# Reading a nanobody interface on a DUF3850 protein

The surface this nanobody covers is made of several strands, a short helical stretch and neighboring loops, with charged side chains lying among aliphatic and aromatic ones. It belongs to the target, a bacterial DUF3850 domain-containing protein. Every structure and binding effect described here is a computational prediction, not a measurement.

Target sequence: MKVVKKKILPEYFRVVRARKKNFEIRVDEDNVQVGDLLILEEWDGFYTGNSVRRHVKYVLRDAPSLGLKPGYCIISW

Starting nanobody: QVQLVESGGGLVQPGGSLRLSCAASGFTFSRTYFGWYRQAPGKQRELVARFNIYLPTYYADSVKGRFTISGDNAKNTVYLQMNSLKPEDTAVYYCNALAYRAPDPDHVDPYWGQGTQVTVSS

Folding the sequences together gives this model.
């Protein structure tokens, strides 16, 4: 299990914290795996000091036939 | 080449109004989050309002109902209409842009204008 920290804008942070949005589309640069701890840090040009933690349950990658741009992944929790 | 240039600041009496403009050249509005921040002497810079053409607008509680942020994509300009001004609104106001290089917040470049002074005093 590794810890992955990523920025999130306040608008999306709000709905992730409320458990309305349970996924993120990201550049696939951190080799995020099922079981990793994702820390989403609220950021709007500087860090606000708020964050949420989510355990990764599924990652979609290498799916251009489903319309996922190469080099991106969908991380869900 | 991107650029943010604020204008419209000045001296106004309490209860008055000002409209700030931010000329935002070189930005793709659909992929840019524009904001107004302010900083009073001796205080931390604070987010006042943030705008994107597709997403809900944000306002700080201290300005809700008095300030309106908007954008005119055809003119590459973002506005902050400030009504019912109070002495507590006295600050340097900064235009800010968060320009996405990819649809991923870890690939966002922040830009800041030079600031425009707003003074609310009788």
């Amino acid at each position: 299990m590794k810890v992955v920290k990523k920025k999130i804008l306040p608008e999306y942070f709000r709905v992730v914290r409320a458990r309305k949005k349970n996924f993120e589309i990201r550049v696939d640069e951190d080799n995020v795996q099922v079981g990793d701890l994702l820390i989403l840090e609220e950021w709007d040009g500087f860090y606000t000091g708020n964050s949420v933690r989510r355990h990764v349950k599924y990652v979609l990658r290498d799916a251009p036939s489903l319309g996922l741009k190469p080099g991106y992944c969908i991380i869900s929790w | 080449q991107v650029q943010l240039v604020e204008s419209g600041g000045g001296l106004v009496q309490p209860g008055g109004s000002l409209r700030l403009s931010c000329a935002a050249s070189g930005f793709t509005f659909s992929r840019t989050y524009f904001g107004w921040y302010r900083q009073a002497p001796g205080k931390q810079r604070e987010l006042v309002a943030r705008f994107n053409i597709y997403l809900p607008t944000y306002y700080a509680d201290s300005v809700k109902g008095r300030f309106t942020i908007s954008g005119d994509n055809a003119k590459n300009t973002v506005y902050l209409q400030m009504n019912s001004l109070k002495p507590e609104d006295t600050a340097v106001y900064y235009c800010n842009a968060l320009a996405y290089r990819a649809p991923d917040p870890d690939h966002v470049d922040p830009y800041w204008g030079q600031g425009t002074q707003v003074t609310v005093s009788s």

Residues are numbered sequentially along each chain, not by an antibody scheme. Mutations are always in the binder, and each round is made from and compared with the running best, initially the starting nanobody.

## Round 1

How does Y33F, in CDR1, affect predicted affinity?

Result: There is no discernible effect, and the starting design stays.

Y33 rests on target L9 and hydrogen-bonds to target Y12. Phenylalanine lacks the hydroxyl and keeps neither contact steadily, so both seem dispensable here.

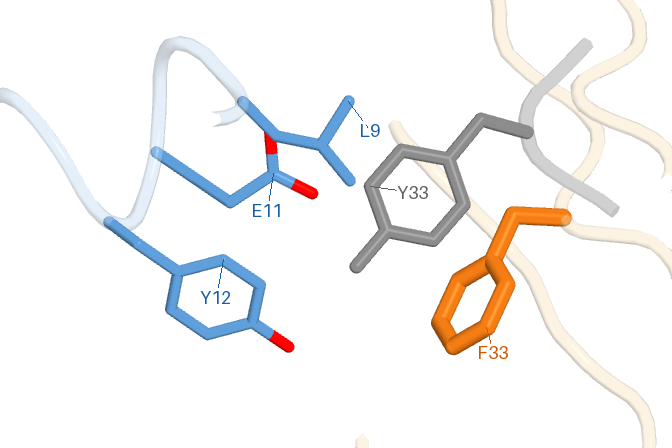
Y33F near target L9, E11 and Y12, with the old side chain gray, the new one orange and target residues blue. Only one of the repeated predictions is pictured each time, with dashes for its possible hydrogen bonds; only those that persist from model to model count as bonds in the text.

## Round 2

Do Y33I, L98R and D104Y improve or worsen modelled binding?

Result: They worsen it and are dropped.

The variant has no reliable placement on the target. In CDR3, D104 forms a salt bridge with target R26, which tyrosine cannot replace, and R98 brings a charge near greasy target L9. Either could hurt, as could losing the ring at 33.

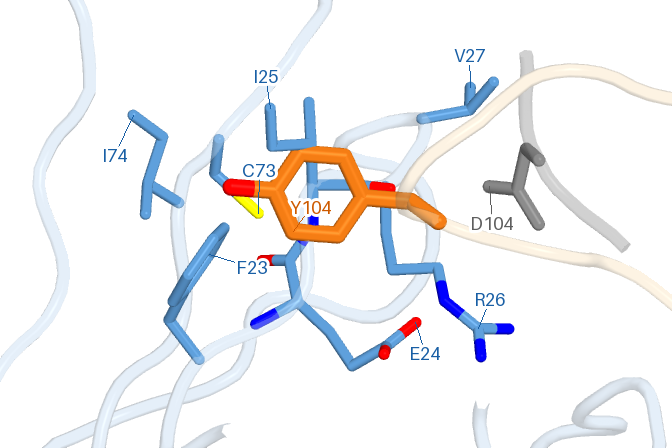
D104Y, overlaid on the earlier pose, near target I25, R26 and V27.

## Round 3

Is the predicted effect of Y33F, A102R and P103V positive, negative or null?

Result: Positive, and this becomes the running best.

In CDR3, R102 lies against target V27, which alanine only grazed. Position 103 trades packing on target Y72 for a backbone hydrogen bond to it. F33 just brushes target Y12. Since Y33F alone was neutral, the CDR3 pair probably supplies the gain.

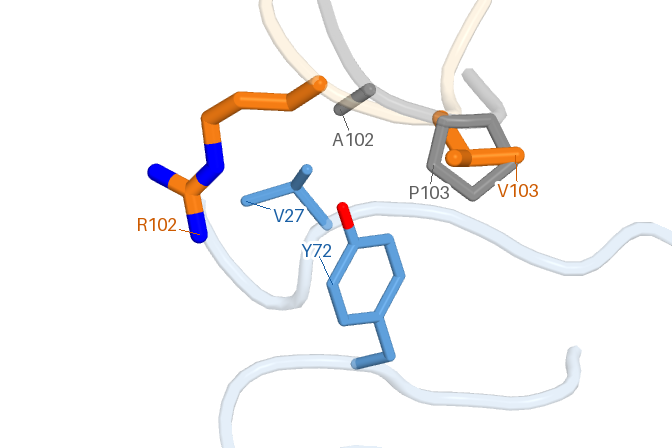
A102R and P103V beside target V27 and Y72.

## Round 4

Does P110S, in CDR3, weaken predicted binding?

Result: Yes, greatly, so P110 stays.

Proline sits against target W43 and G45, whereas the serine variant finds no dependable pose. A small polar side chain may cover this spot poorly or leave the loop too loose.

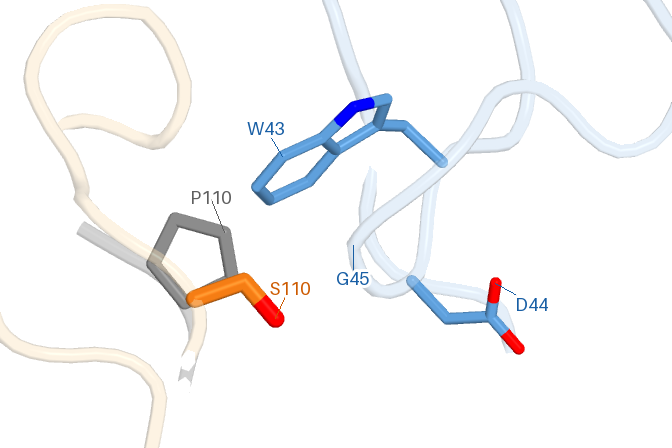
P110S near target W43, D44 and G45.

## Round 5

Is P110L likely to reinforce the interaction?

Result: No, it is predicted to undermine it severely, and is not kept.

Leucine is hydrophobic, yet this complex cannot be modelled with confidence either. In the present loop, proline's compact fit against target W43 and G45 may matter more than greasiness.

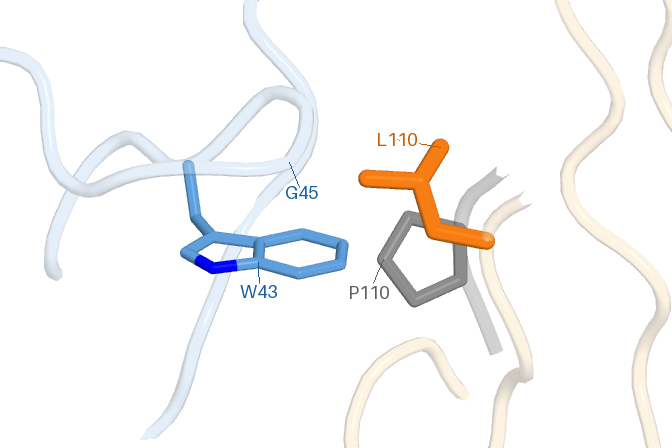
P110L near target W43 and G45.

## Round 6

Is the CDR3 variant P105Y, D106Y, V108Y predicted to be affinity-enhancing, affinity-reducing or neutral?

Result: Strongly affinity-reducing, and it is discarded.

No trustworthy pose emerges. P105 had packed on target K7 and R26, V108 on target W43, and D106 had salt bridges to target K6 and R26. Tyrosines remove that charge pairing and may crowd the loop.

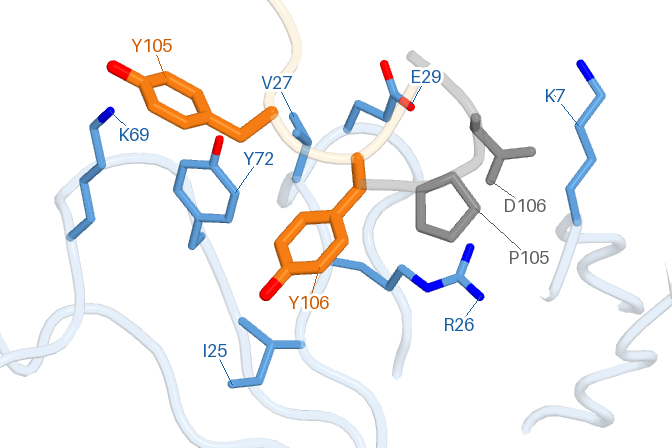
D106Y and P105Y, overlaid on the earlier pose, near target K7, R26 and E29.

## Round 7

What do S30G, N52Q and V108A do to predicted affinity?

Result: Affinity increases, and all three carry forward.

Positions 30 (CDR1) and 52 (CDR2) have no lasting target contact before or after. A108 still touches target W43, and binder L98 now reaches it too. The smaller alanine may make room, though no single mutation can be credited.

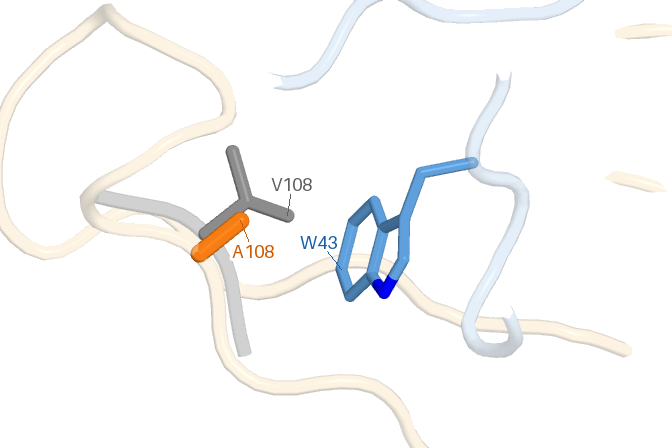
V108A beside target W43.

## Round 8

On this background, does P110L improve or worsen modelled binding?

Result: It improves it greatly, giving a new running best.

L110 only skims target W43 and G45, but the interface shifts. Framework Y37 hydrogen-bonds to target D44, while CDR2's R50 gains a salt bridge to D44 and packing on target L9. V103 loses its backbone bond to target Y72, and D104 its salt bridge to target R26 and packing on target V27.

The benefit seems indirect. The same mutation fared badly in round 5, so it apparently depends on something introduced in round 7, perhaps the smaller residue at 108.

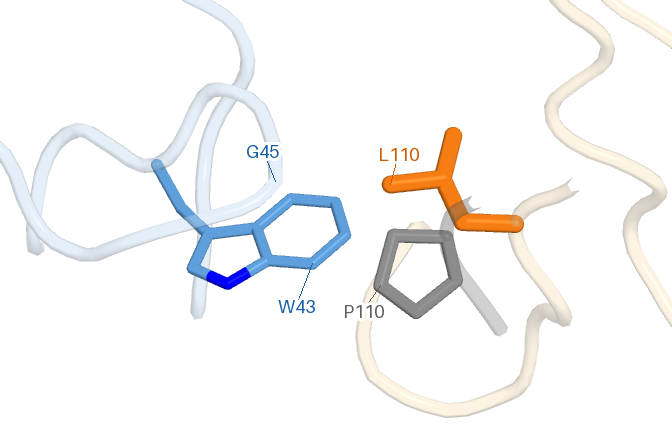
P110L beside target W43 and G45.

## Round 9

Is the modelled effect of F33Y, L98M and R102F positive, negative or null?

Result: Strongly negative, so none is kept.

All three positions keep their packing partners, but F102 cannot make arginine's hydrogen bond to target Y72. R50 loses target L9 and D44, and Y37's bond moves to the D44 backbone. New packing, of binder R45 on target F46 and P105 on target L9, apparently cannot compensate.

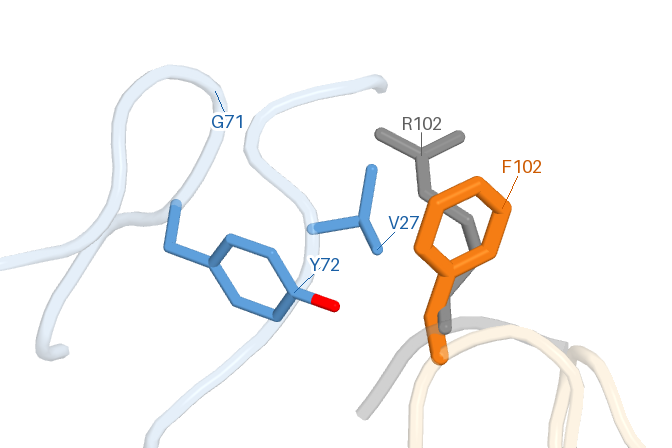
R102F beside target V27, G71 and Y72.

## Round 10

Does L98Y, in CDR3, weaken predicted binding?

Result: Yes, sharply, and L98 stays.

Leucine nestles against target L9 and W43. With tyrosine the binder has no convincing placement, suggesting that a larger, rigid ring fits this spot poorly.

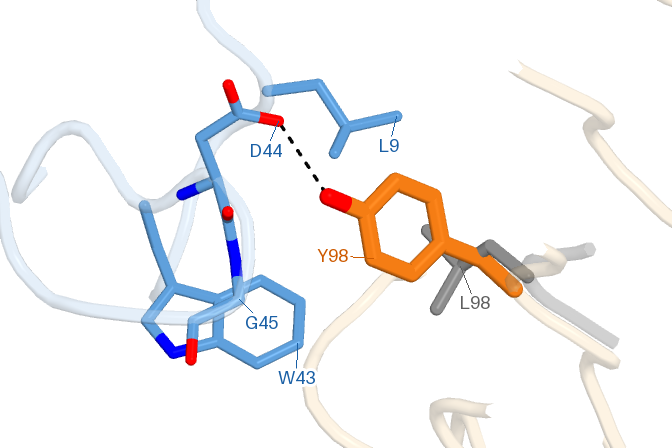
L98Y near target L9, W43, D44 and G45.

## Round 11

Are R50K, D104K and D106N likely to reinforce the interaction?

Result: No, they likely undermine it badly, and are dropped.

The pose becomes uncertain. D104K puts a positive charge beside target R26, and D106N removes the acid that paired with it. Lysine at 50 may also span target E11 and D44 less well than arginine's broad charged group.

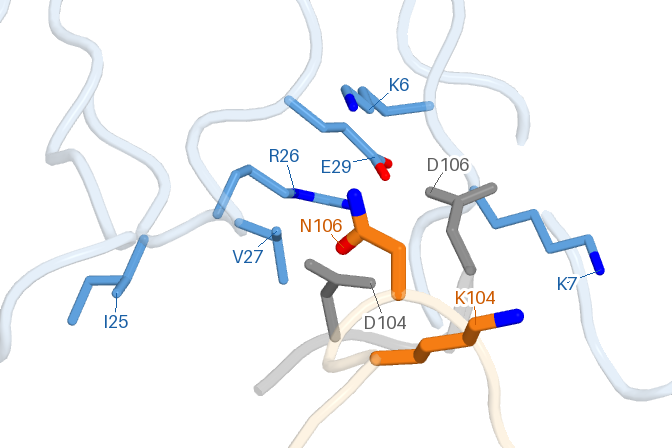
D106N and D104K, overlaid on the earlier pose, near target K6, K7 and R26.

## Round 12

Would you class R102G, V103F and P105I as enhancing, reducing or neutral for predicted affinity?

Result: Strongly reducing, so the running best stands.

G102 gives up target V27 and the hydrogen bond to target Y72. F103 packs on Y72 and bonds to it through the backbone, but loses valine's contact with target I25 and R26. I105 adds target L9 and H107 packs on target E29, yet the losses appear to outweigh these gains.

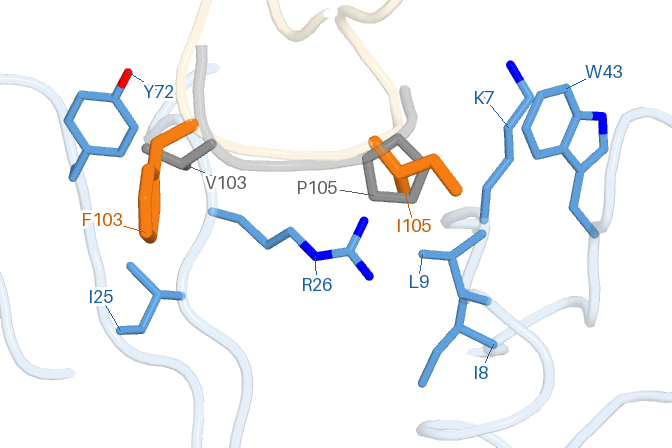
P105I and V103F near target K7, L9, I25, R26, W43 and Y72.

## Round 13

How does predicted affinity respond to F33Y, Q52N and V103P?

Result: It falls steeply, and the mutations are not kept.

Restoring these starting residues leaves no reliable pose. Proline may distort the backbone where V103 meets target I25, R26 and Y72. The hydroxyl at 33, beside target L9, or the change at noncontacting 52 could also contribute.

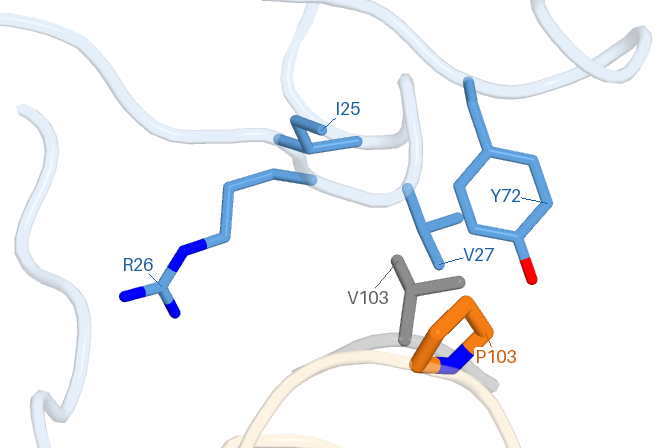
V103P near target I25, R26, V27 and Y72.

## Round 14

Does Y100S, in CDR3, improve or worsen modelled binding?

Result: It worsens it greatly, so Y100 stays.

Tyrosine only grazes target L9, yet the serine variant cannot be placed confidently. The contacts do not explain this; Y100 may support the loop's shape.

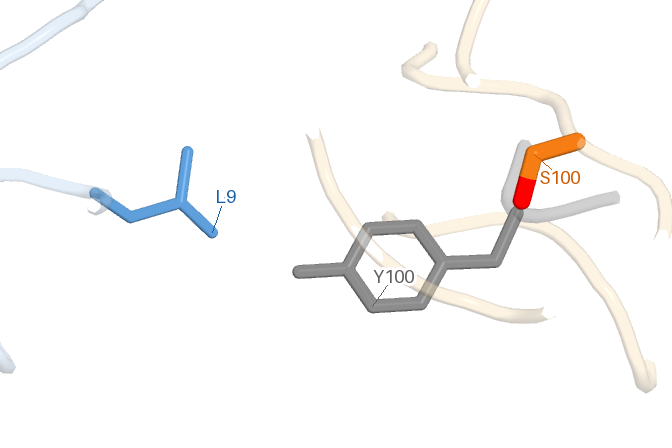
Y100S near target L9.

## Round 15

Is the predicted effect of R102F, D104A and D106P positive, negative or null?

Result: Strongly negative, and the variant is set aside.

No dependable pose remains. The mutations remove the groups behind R102's hydrogen bond to target Y72 and D106's salt bridge to target R26. Proline may also disturb position 106's bond to the target K7 backbone.

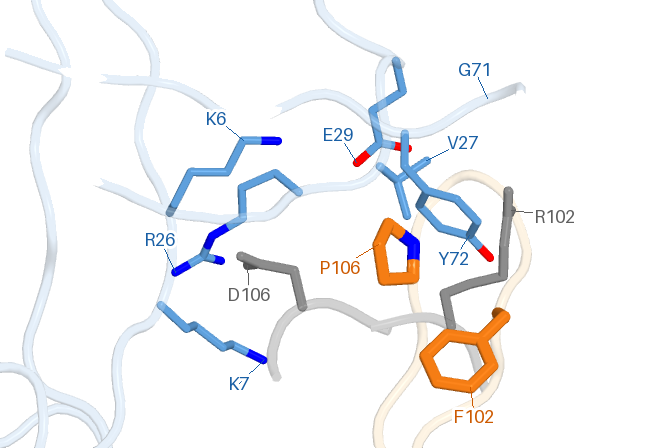
D106P and R102F, overlaid on the earlier pose, near target K7, R26, V27 and Y72.

## Round 16

Do L98W, V103E and D104I weaken predicted binding?

Result: Yes, severely, and none carries forward.

The complex is too uncertain to read. Plausibly, tryptophan crowds target L9 and W43, glutamate suits the packing on target I25 and Y72 poorly, and isoleucine lacks aspartate's polar group for the target V27 backbone.

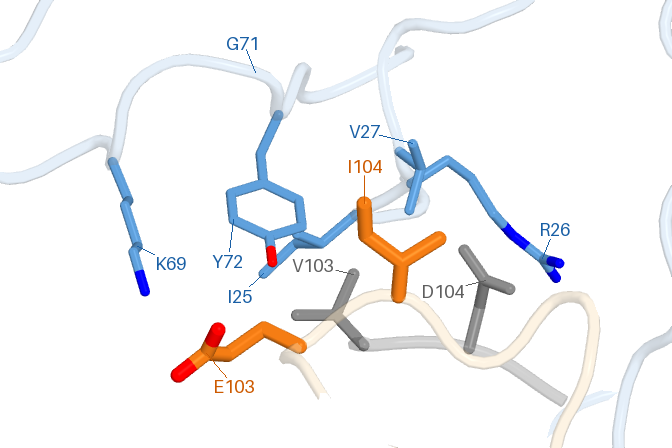
V103E and D104I, overlaid on the earlier pose, near target I25, R26, V27 and Y72.

## Round 17

Are Y58W, L98F and D104S likely to reinforce the interaction?

Result: No, a large loss is predicted, and they are dropped.

There is no credible pose. W58 enlarges a CDR2 residue resting on target E11, and S104 removes the acid beside target R26. F98 again puts a ring by target L9 and W43, echoing round 10 without isolating the cause.

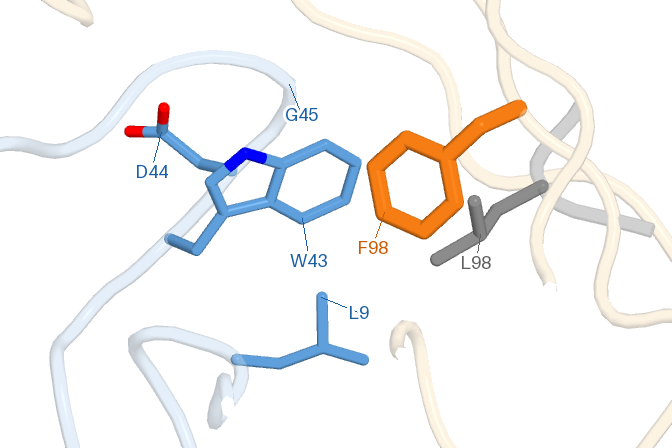
L98F near target L9, W43, D44 and G45.

## Round 18

Is the L55D, Y100F, D106E variant predicted to be affinity-enhancing, affinity-reducing or neutral?

Result: Strongly affinity-reducing, so the running best is unchanged.

Its placement is unresolved. Glutamate keeps the charge at 106 but may overreach target K7 and R26. CDR2's L55 and CDR3's Y100 only brushed target Y12 and L9, respectively, yet the new charge or missing hydroxyl could matter too.

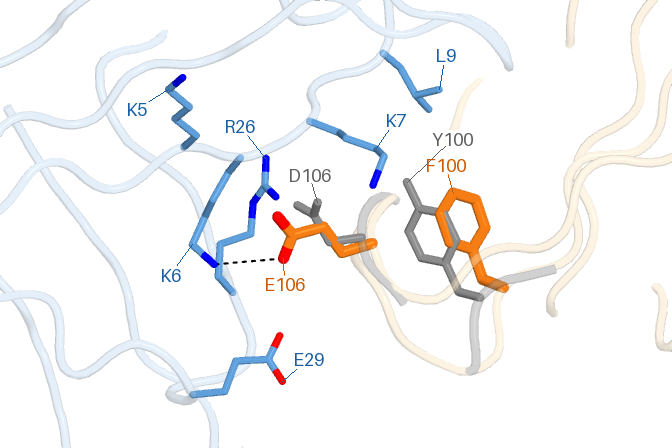
D106E and Y100F near target K6, K7, L9 and R26.

## What the predictions favor

The overall best is the round 8 design, carrying S30G, Y33F, N52Q, A102R, P103V, V108A and P110L. It is predicted to bind far better than the start, though its modelled interface is only moderately certain.

Final nanobody: QVQLVESGGGLVQPGGSLRLSCAASGFTFGRTFFGWYRQAPGKQRELVARFQIYLPTYYADSVKGRFTISGDNAKNTVYLQMNSLKPEDTAVYYCNALAYRRVDPDHADLYWGQGTQVTVSS

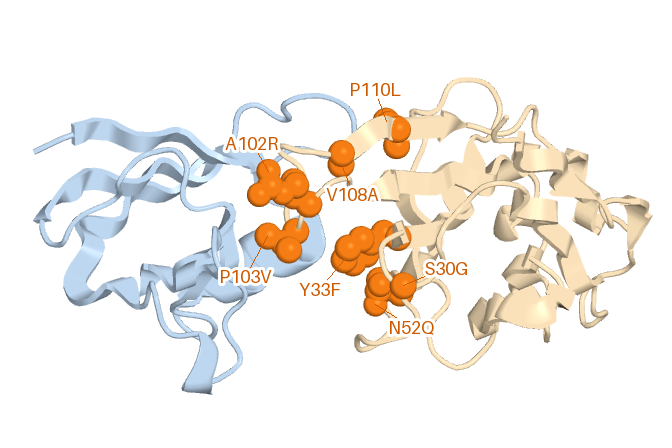
The final complex, with the target pale blue, the binder pale orange and side chains that differ from the start as orange spheres.

CDR3 carries most of the interface. The predictions favor aspartates at 104 and 106, facing the target's basic K6, K7 and R26 and bonding to its backbone. They favor arginine at 102 and valine at 103 against target Y72, with H107 hydrogen-bonding to target E29. Most of these preferences rest on combined mutations or modelled contacts alone.

Target L9 and W43 suit modest hydrophobic partners: L98 touches both, F33 meets L9 and P105 meets W43. The target's acids take polar partners, with R50 bridging E11 and D44, and Y37 bonding to D44.

The predictions argue against aromatic rings at 98, removing the CDR3 aspartates, and serine at 100 or 110. Leucine at 110 is favored only alongside G30, Q52 and A108, so it should not be carried over alone.